Designing a minibinder against a bacterial RNA-binding S4 domain-containing protein

The surface that the starting binder covers on this bacterial RNA-binding S4 domain-containing protein is made of a short helix, the strand that follows it, a loop rich in leucine and a stretch near the N-terminus. The binder, a helical protein of 94 residues, meets it mainly with its first two helices.

The target sequence is: MKTSKDQDHPGVRVDKWLWAARFFKTRQLAVQAIERERVQVNGNPVKAGKELRGGEMLKVQVGEVSYELEVLLLTQQRGSATIARTLYKETPESAKARMDALERRRLQPEPARQLQGRPNKHERRALEALKAQY

The starting binder is: SDEEILRTLAKQLARIALRKLKEGSPEAAEKILMQFIQFLFAEGSEREKRAEARFVRILAKFQKQVKENPNFTPNSEPFKEFRRELLEIWERNQ

This is the structural model for those sequences.
Amino acid sequence: MKTSKDQDHPGVRVDKWLWAARFFKTRQLAVQAIERERVQVNGNPVKAGKELRGGEMLKVQVGEVSYELEVLLLTQQRGSATIARTLYKETPESAKARMDALERRRLQPEPARQLQGRPNKHERRALEALKAQY
Amino acid sequence: SDEEILRTLAKQLARIALRKLKEGSPEAAEKILMQFIQFLFAEGSEREKRAEARFVRILAKFQKQVKENPNFTPNSEPFKEFRRELLEIWERNQ
């Protein structure tokens, strides 16, 4: 039953939220991904018009990359990447899988990469060990 | 603009925190607010540490006000102050 205390914020359609969170460059791409069942909300495929309320677990496939995340905040507007980071929290497992895939690409054989910024201590040690093998 | 979106998000966070506190779930209120702060700042930075310390004080004050006033609503001045303080954490780290 509705209370006299109003809704704190309206729901946001999942297709619009995915675009606002920067998972897809356009809302149409988000709709297409949903129609192809590349998006699950709480373990189930959904329609593009499904409204998110906050707290849902999403699984989102973007190309070959998969994200598992919790919806934290809602907006119908697309801001910067800084805004997008506040809208959800990716699970540690999903983040680790992405970082492992990136790490595999960095270990591909090729000439020493040009370091544009200051590498952290662990990156310097890894690069030095790799150079010692050549 | 990002600023207008953040004002809306701060309002949303404050309403969520109030709801969780009234539901008897202060841990849930703390979790979502802390996650917001952690996403705004570099992990382990001095700015993050200062923001977290200020947040702890702001949340403790707000939680006490909610407990002391069973009729606490989003129209109350302490709620409006809580919302402003959340937004200021973001503004101080721009």
């Amino acid at each position: 039953m509705k209370t006299s205390k109003d809704q704190d914020h309206p729901g946001v359609r999942v297709d619009k939220w995915l675009w606002a969170a920067r998972f897809f460059k356009t809302r149409q791409l988000a709709v297409q991904a949903i129609e192809r069942e590349r998006v699950q909300v709480n373990g189930n495929p959904v329609k593009a018009g499904k409204e998110l309320r906050g707290g849902e677990m999403l699984k989102v496939q973007v190309g070959e990359v998969s994200y598992e995340l919790e919806v934290l905040l809602l907006t119908q507007q697309r801001g910067s990447a800084t805004i997008a980071r506040t809208l959800y929290k990716e699970t540690p497992e999903s983040a680790k899988a992405r970082m492992d895939a990136l790490e595999r690409r960095r270990l591909q054989p090729e000439p020493a990469r040009q370091l544009q910024g200051r590498p952290n201590k662990h990156e310097r040690r890894a690069l030095e060990a790799l150079k010692a093998q050549y | 603009s990002d600023e207008e979106i953040l004002r809306t998000l701060a309002k949303q966070l404050a309403r969520i925190a109030l709801r969780k506190l009234k539901e008897g779930s202060p841990e849930a209120a703390e979790k979502i607010l802390m996650q917001f702060i952690q996403f705004l700042f570099a992990e382990g930075s001095e700015r993050e540490k200062r923001a977290e310390a200020r947040f702890v004080r702001i949340l403790a004050k707000f939680q006490k006000q909610v407990k002391e006033n069973p009729n606490f609503t989003p129209n109350s001045e302490p709620f409006k102050e809580f919302r402003r303080e959340l937004l200021e954490i973001w503004e101080r780290n721009q």

None of these binders has been made or tested, so every structure and every effect on binding is a prediction. Each round makes one swap in the best design so far and is compared with that design.

1. What happens if binder aspartate 2, at the start of the first helix, is changed to leucine? The swap is predicted to destabilize the complex severely. The aspartate hydrogen-bonds to the target's Ser80, including its backbone, and rests against Ile83. Leucine is similar in size but cannot make those bonds, which may be why the variant has no reliably modelled position on the target. The aspartate stays.

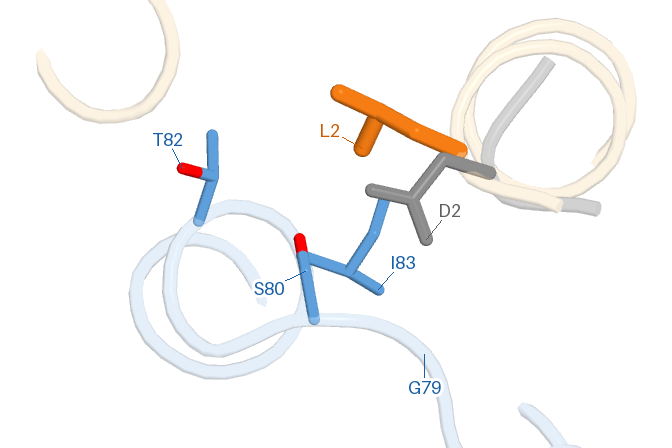
Aspartate 2 to leucine, overlaid on the earlier pose near Gly79, Ser80, Thr82 and Ile83, with the old side chain in gray, the new one in orange and target residues in blue. The close-ups each come from a single predicted structure, whose polar contacts are dashed; the text follows the consensus of the predictions, so the two can differ.

2. Does it matter if isoleucine 37, in the binder's second helix, is shortened to valine? The prediction is essentially unchanged. Neither side chain keeps a steady hold on the target, so removing a carbon here has little to disturb at the interface. Elsewhere, binder Lys31 comes near the target's Lys89, a pairing of like charges with no evident cost. The starting design remains the best design so far.

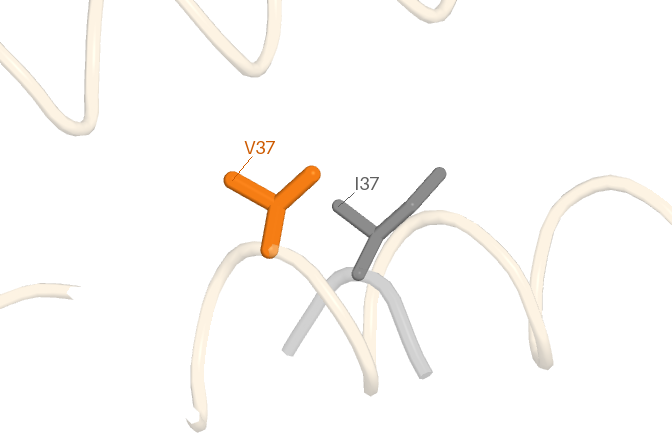
Isoleucine 37 to valine, with no target residue close enough to be drawn.

3. How does the binder fare with a change of aspartate 2 to tyrosine? It comes out far behind in the prediction, and the swap is dropped. A large, neutral ring replaces the compact carboxylate that bonds to the target's Ser80, and no trustworthy arrangement of the complex emerges. Tyrosine can hydrogen-bond, but its hydroxyl probably lies too far from the helix to take over the job.

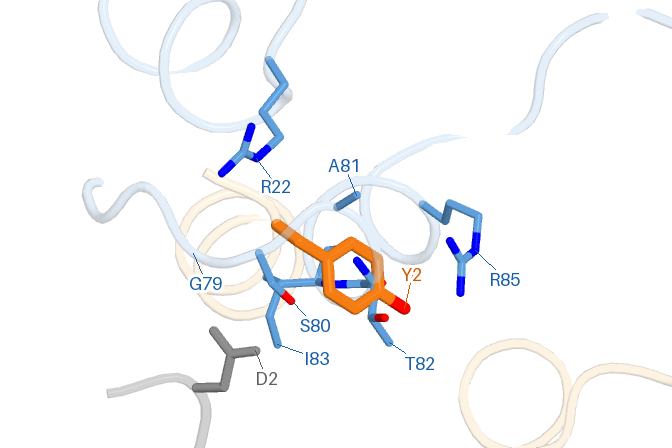
Aspartate 2 to tyrosine, overlaid on the earlier pose near the target's Arg22, Ser80, Thr82, Ile83 and Arg85.

4. What follows from changing arginine 19 to glutamine, further along the binder's first helix? Predicted binding stays about level. The arginine forms a salt bridge with the target's Asp8, whereas the neutral glutamine finds no lasting partner. The bridge therefore seems to be worth little, perhaps because binder Arg15 also pairs with Asp8. With nothing gained, the arginine is retained.

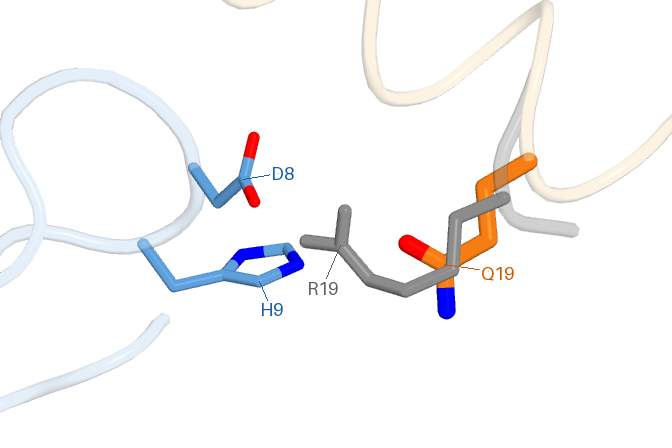
Arginine 19 to glutamine, beside the target's Asp8 and His9.

5. And if glutamine 12, in the middle of that helix, is changed to tryptophan? This variant is expected to be a much weaker binder. The glutamine fits against the target's His9, Leu73 and Leu74 and hydrogen-bonds to the backbone of Leu74. With tryptophan the binder cannot be placed with confidence, suggesting that a rigid double ring does not suit the space. The swap is discarded.

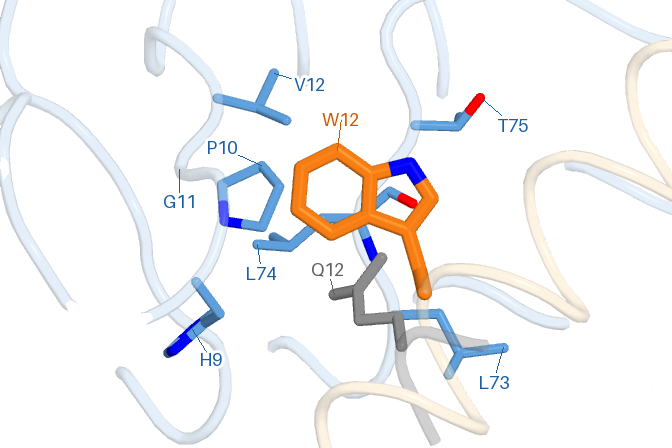
Glutamine 12 to tryptophan, among the target's His9, Pro10, Val12, Leu73 and Leu74.

6. What is the effect of changing binder aspartate 2 to threonine? It is computed to be strongly unfavorable, so the starting design stands. Threonine is small and polar, yet the aspartate's bonds to the target's Ser80 again give way to an uncertain pose. Polarity alone is apparently not enough, and the site may need the charge or the geometry of a carboxylate.

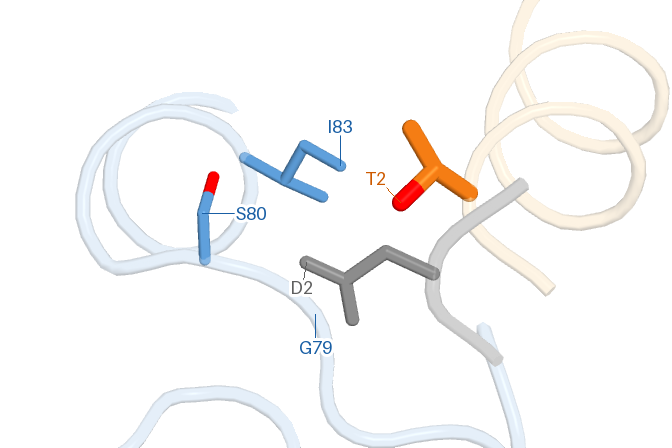
Aspartate 2 to threonine, near the target's Gly79, Ser80 and Ile83.

7. What comes of changing phenylalanine 39 to threonine in the binder's second helix? The swap is predicted to stabilize the complex. The phenylalanine lies against the target's Leu72, Arg85, Thr86 and Lys89, while threonine keeps only Arg85 and Thr86. Lost contacts do not explain a gain, though the ring may be too bulky for this partly polar spot. The variant with Thr39 becomes the best design so far.

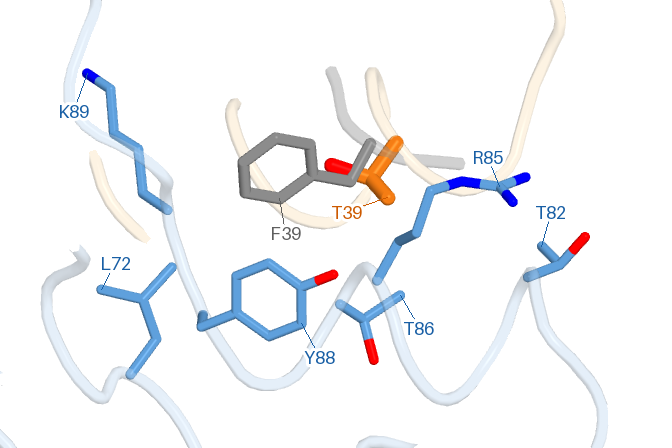
Phenylalanine 39 to threonine, with the target's Leu72, Arg85, Thr86, Tyr88 and Lys89.

8. How does a change of binder lysine 31 to arginine, in the same helix, play out? The computed result hardly moves. The lysine sits near the target's similarly charged Lys89, and the arginine has no consistent contact, so any repulsion relieved is probably minor. Meanwhile, at the target's Asp8, binder Arg15 gains a hydrogen bond to the backbone and binder Ile16 loses touch. Lys31 is kept.

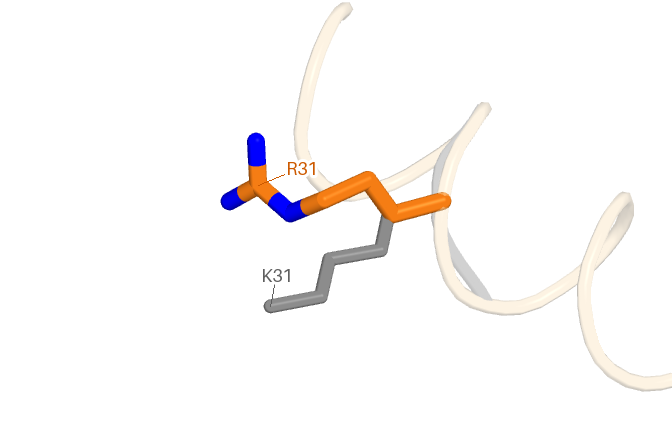
Lysine 31 to arginine, with the old binder overlaid on the new pose and no target residue near enough to be drawn.

9. With Thr39 now in the binder, what does aspartate 2 to tyrosine do? Once more it comes out far behind in the prediction and is set aside. This time there is a pose to inspect: tyrosine still leans on the target's Ile83, but the hydrogen bonds to Ser80 are gone. A new contact between binder Ile32 and target Leu72 does not make up the difference. This supports the inference that the bonds to Ser80 are what make aspartate valuable.

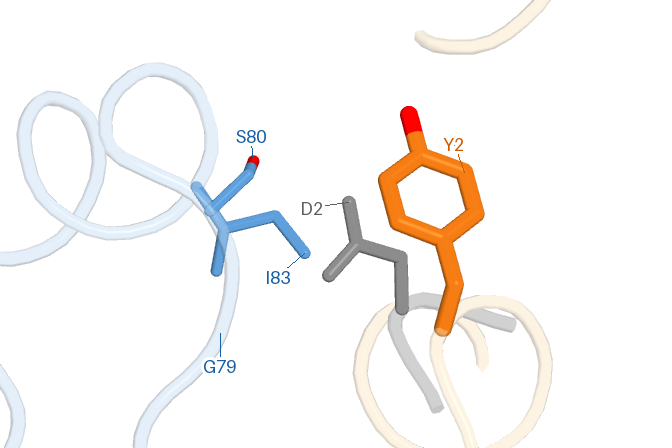
Aspartate 2 to tyrosine, beside the target's Gly79, Ser80 and Ile83.

10. What if binder arginine 19 is changed to phenylalanine? No real difference in binding is predicted. The salt bridge to the target's Asp8 is replaced by the ring resting on Asp6. Binder Arg15 picks up a salt bridge with Asp8, which may compensate, while binder Ile16 slips away from that residue. The best design so far is unchanged.

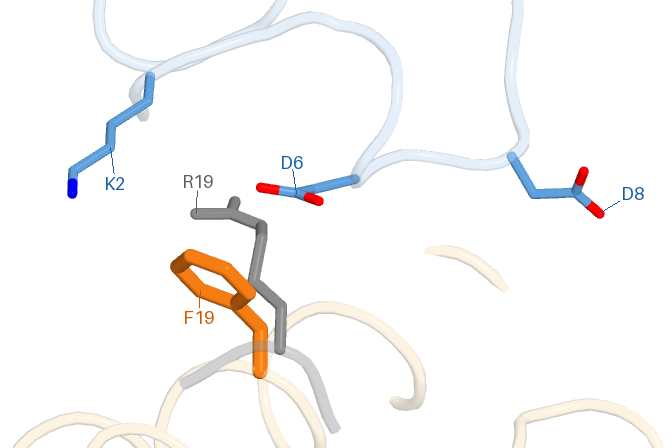
Arginine 19 to phenylalanine, near the target's Lys2, Asp6 and Asp8.

11. What does the binder make of glutamine 12 to glutamate, which has the same shape but a negative charge? The swap is computed to be unfavorable and is not kept. Glutamate preserves the contact with the target's Leu73 and the hydrogen bond to the Leu74 backbone, but no longer packs against His9 or Leu74. Binder Ile16 and Arg19 also let go of the target's Asp8. A carboxylate may be poorly suited to a place between leucines and close to another acid.

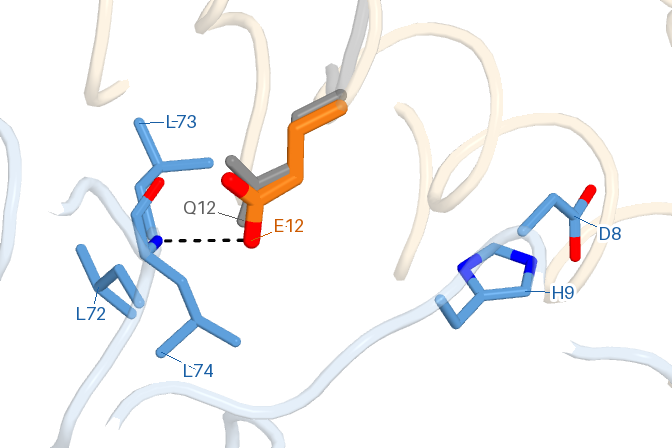
Glutamine 12 to glutamate, with the target's Asp8, His9, Leu72, Leu73 and Leu74.

12. Where does binder arginine 19 to tyrosine leave the design? It finishes roughly even in the prediction, and Arg19 stays. The tyrosine gives up the salt bridge with the target's Asp8 and only grazes Thr3, and binder Ile16 again loses its contact with Asp8. Since charged, polar and aromatic side chains all serve about equally, position 19 appears to lie outside the working core of the interface.

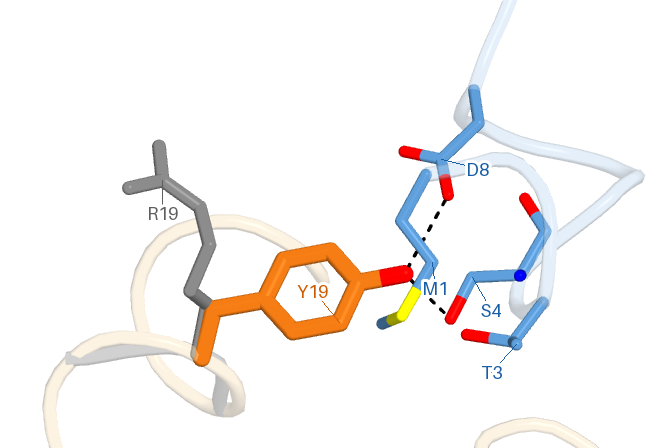
Arginine 19 to tyrosine, with the old binder overlaid on the new pose, near the target's Met1, Thr3, Ser4 and Asp8.

13. What is the consequence of changing isoleucine 5 to aspartate, early in the binder's first helix? A large destabilization of the complex is predicted. Isoleucine nestles against the target's Gln77 and Ile83, but aspartate reaches only Ile83, and the whole binder shifts. Binder Asp2 loses its bond to the Ser80 backbone and binder Ile16 leaves Asp8, although binder Gln35 now meets the target's Leu72. A charge in this nonpolar contact probably unseats the end of the helix, and the isoleucine is retained.

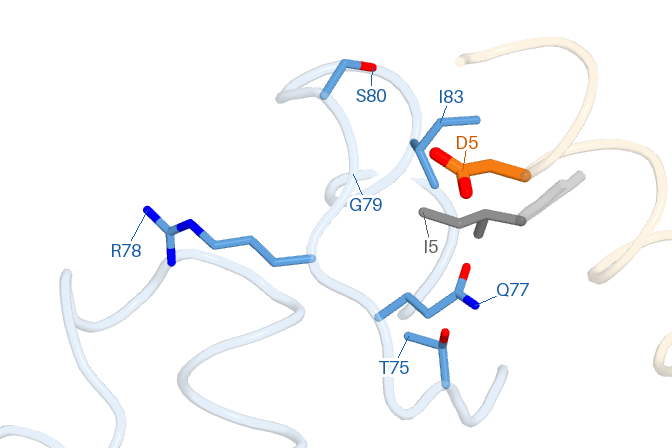
Isoleucine 5 to aspartate, near the target's Thr75, Gln77, Ser80 and Ile83.

14. How about glutamine 35 to phenylalanine, in the binder's second helix? This design is expected to be a stronger binder. Glutamine touches only the target's Lys89, whereas the ring keeps that contact and extends to Leu72, Tyr88 and His122. It plausibly fills a space lined by nonpolar and aromatic groups. One helical turn away, binder Thr39 also gains a hydrogen bond to His122. Phe35 joins Thr39 in the best design so far.

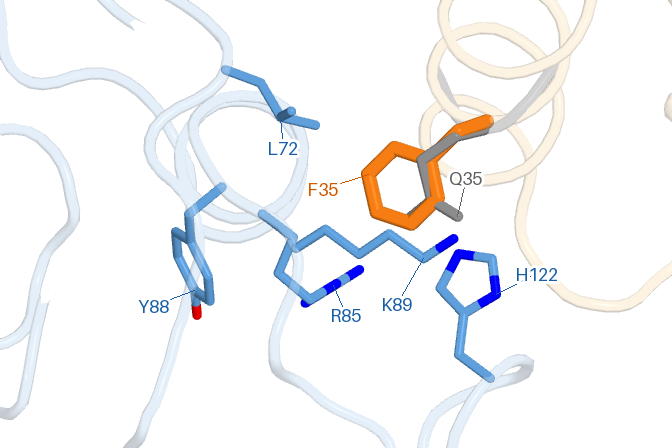
Glutamine 35 to phenylalanine, with the old binder overlaid on the new pose, among the target's Leu72, Arg85, Tyr88, Lys89 and His122.

15. What happens when binder threonine 39 is changed to valine, trading a hydroxyl for a methyl group? The variant comes out behind in the prediction. Valine packs against the target's Arg85 and Thr86 just as threonine does, but cannot hydrogen-bond to His122. Because the two side chains are nearly the same shape, the hydroxyl is the likely source of the difference. Thr39 stays.

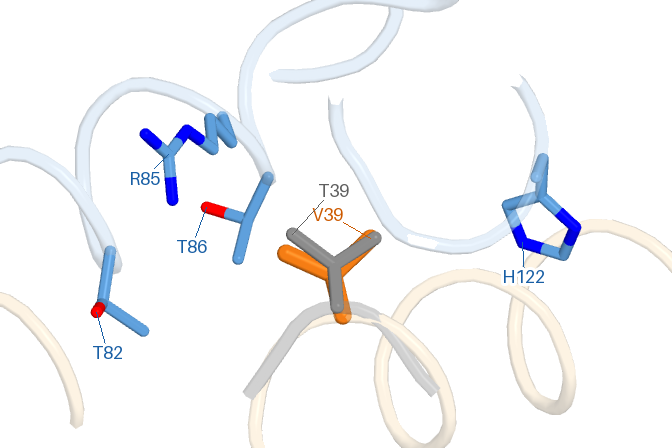
Threonine 39 to valine, beside the target's Thr82, Arg85, Thr86 and His122.

16. Does anything shift with asparagine 75 to lysine, in a loop of the binder? The computed outcome is about the same, and the swap is not adopted. Neither residue engages the target steadily. Yet binder Phe35 and Thr39 lose their contacts with the target's His122, and the backbone of binder Gln38 loses a hydrogen bond to Lys121. That these vanish without clear cost is a caution: the bond to His122 may not be the whole reason threonine does better than valine.

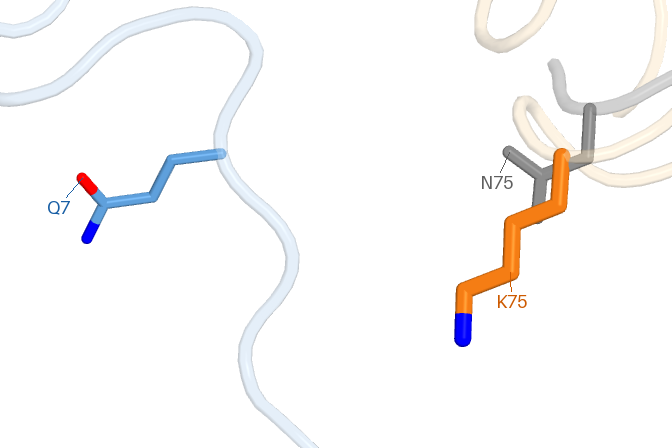
Asparagine 75 to lysine, with the target's Gln7.

17. What about arginine 47 to lysine, in the binder's third helix? The swap is computed to be roughly neutral. It preserves the positive charge, and neither side chain has a stable contact with the target, so there is little to gain or lose. Arg47 remains.

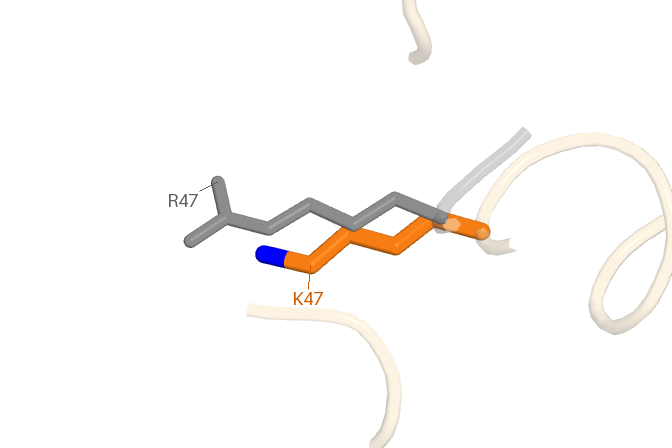
Arginine 47 to lysine, with no target residue within drawing distance.

18. How is the complex affected by changing binder glutamine 12 to arginine? The swap is predicted to destabilize it and is left out. Arginine still touches the target's Leu74 but loses the hydrogen bond to its backbone, along with the packing against His9 and Leu73. With either charge and a bulky ring all falling short, this site seems to prefer a neutral, polar side chain of glutamine's length.

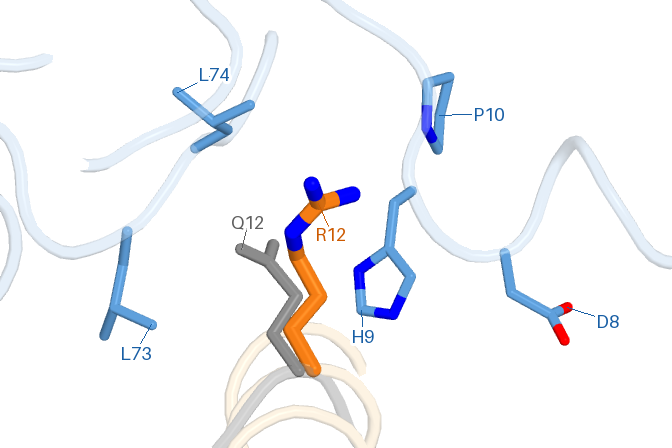
Glutamine 12 to arginine, near the target's Asp8, His9, Pro10, Leu73 and Leu74.

19. What results from changing tryptophan 90 to methionine, in the binder's fourth helix? Predicted binding is much as before. Although the tryptophan rests on the target's Thr82 in the starting design, it has no steady contact by this stage, and methionine makes none either. The ring seems dispensable for the interface, but the swap brings no benefit and is not carried forward.

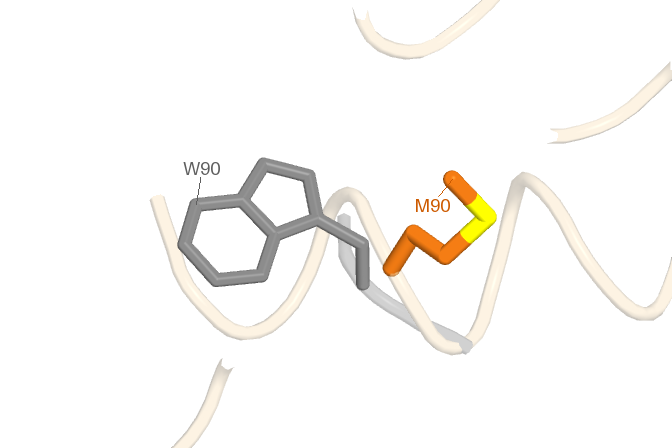
Tryptophan 90 to methionine, with no target residue close enough to appear.

The best design overall is the one from round 14, which combines phenylalanine 39 to threonine with glutamine 35 to phenylalanine. It is expected to be a much stronger binder than the starting design, and its interface is modelled with confidence.

Its sequence is: SDEEILRTLAKQLARIALRKLKEGSPEAAEKILMFFIQTLFAEGSEREKRAEARFVRILAKFQKQVKENPNFTPNSEPFKEFRRELLEIWERNQ

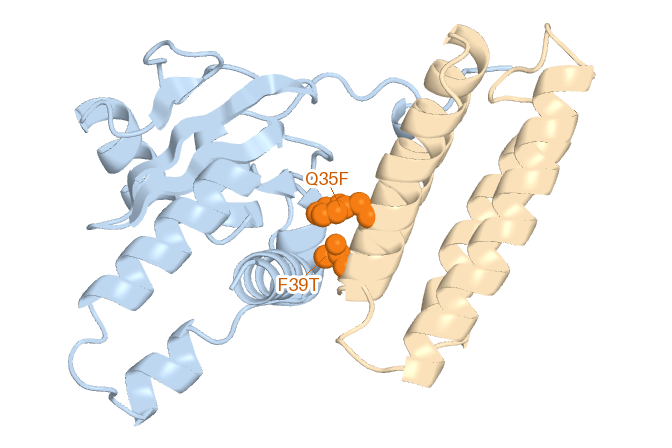
The whole final complex, with the target in pale blue, the binder in pale orange and the side chains that differ from the start, Phe35 and Thr39, as orange spheres.

So what does this target want from a binder? On the binder's first helix, the predictions favor an aspartate at position 2 to bond with the target's Ser80, a nonpolar side chain at 5 against Gln77 and Ile83, and a glutamine at 12 to fit against His9 and Leu73 and bond to the Leu74 backbone. On the second helix, they favor an aromatic ring at 35 among the target's Leu72, Tyr88, Lys89 and His122, and a small side chain with a hydroxyl at 39 beside Arg85 and Thr86.

Binder Leu6, Leu9, Leu13, Ile32, Phe36 and Leu40 supply further nonpolar packing in the final model, and binder Glu43 and Glu48 form salt bridges with the target's Arg124 and Lys121, though no round probes these positions. The swaps tried at binder positions 19, 31, 37, 47, 75 and 90 make little predicted difference. What the predictions argue against is replacing Asp2, putting an acid at 5, putting charge or bulk at 12, and using a large ring or a purely nonpolar side chain at 39.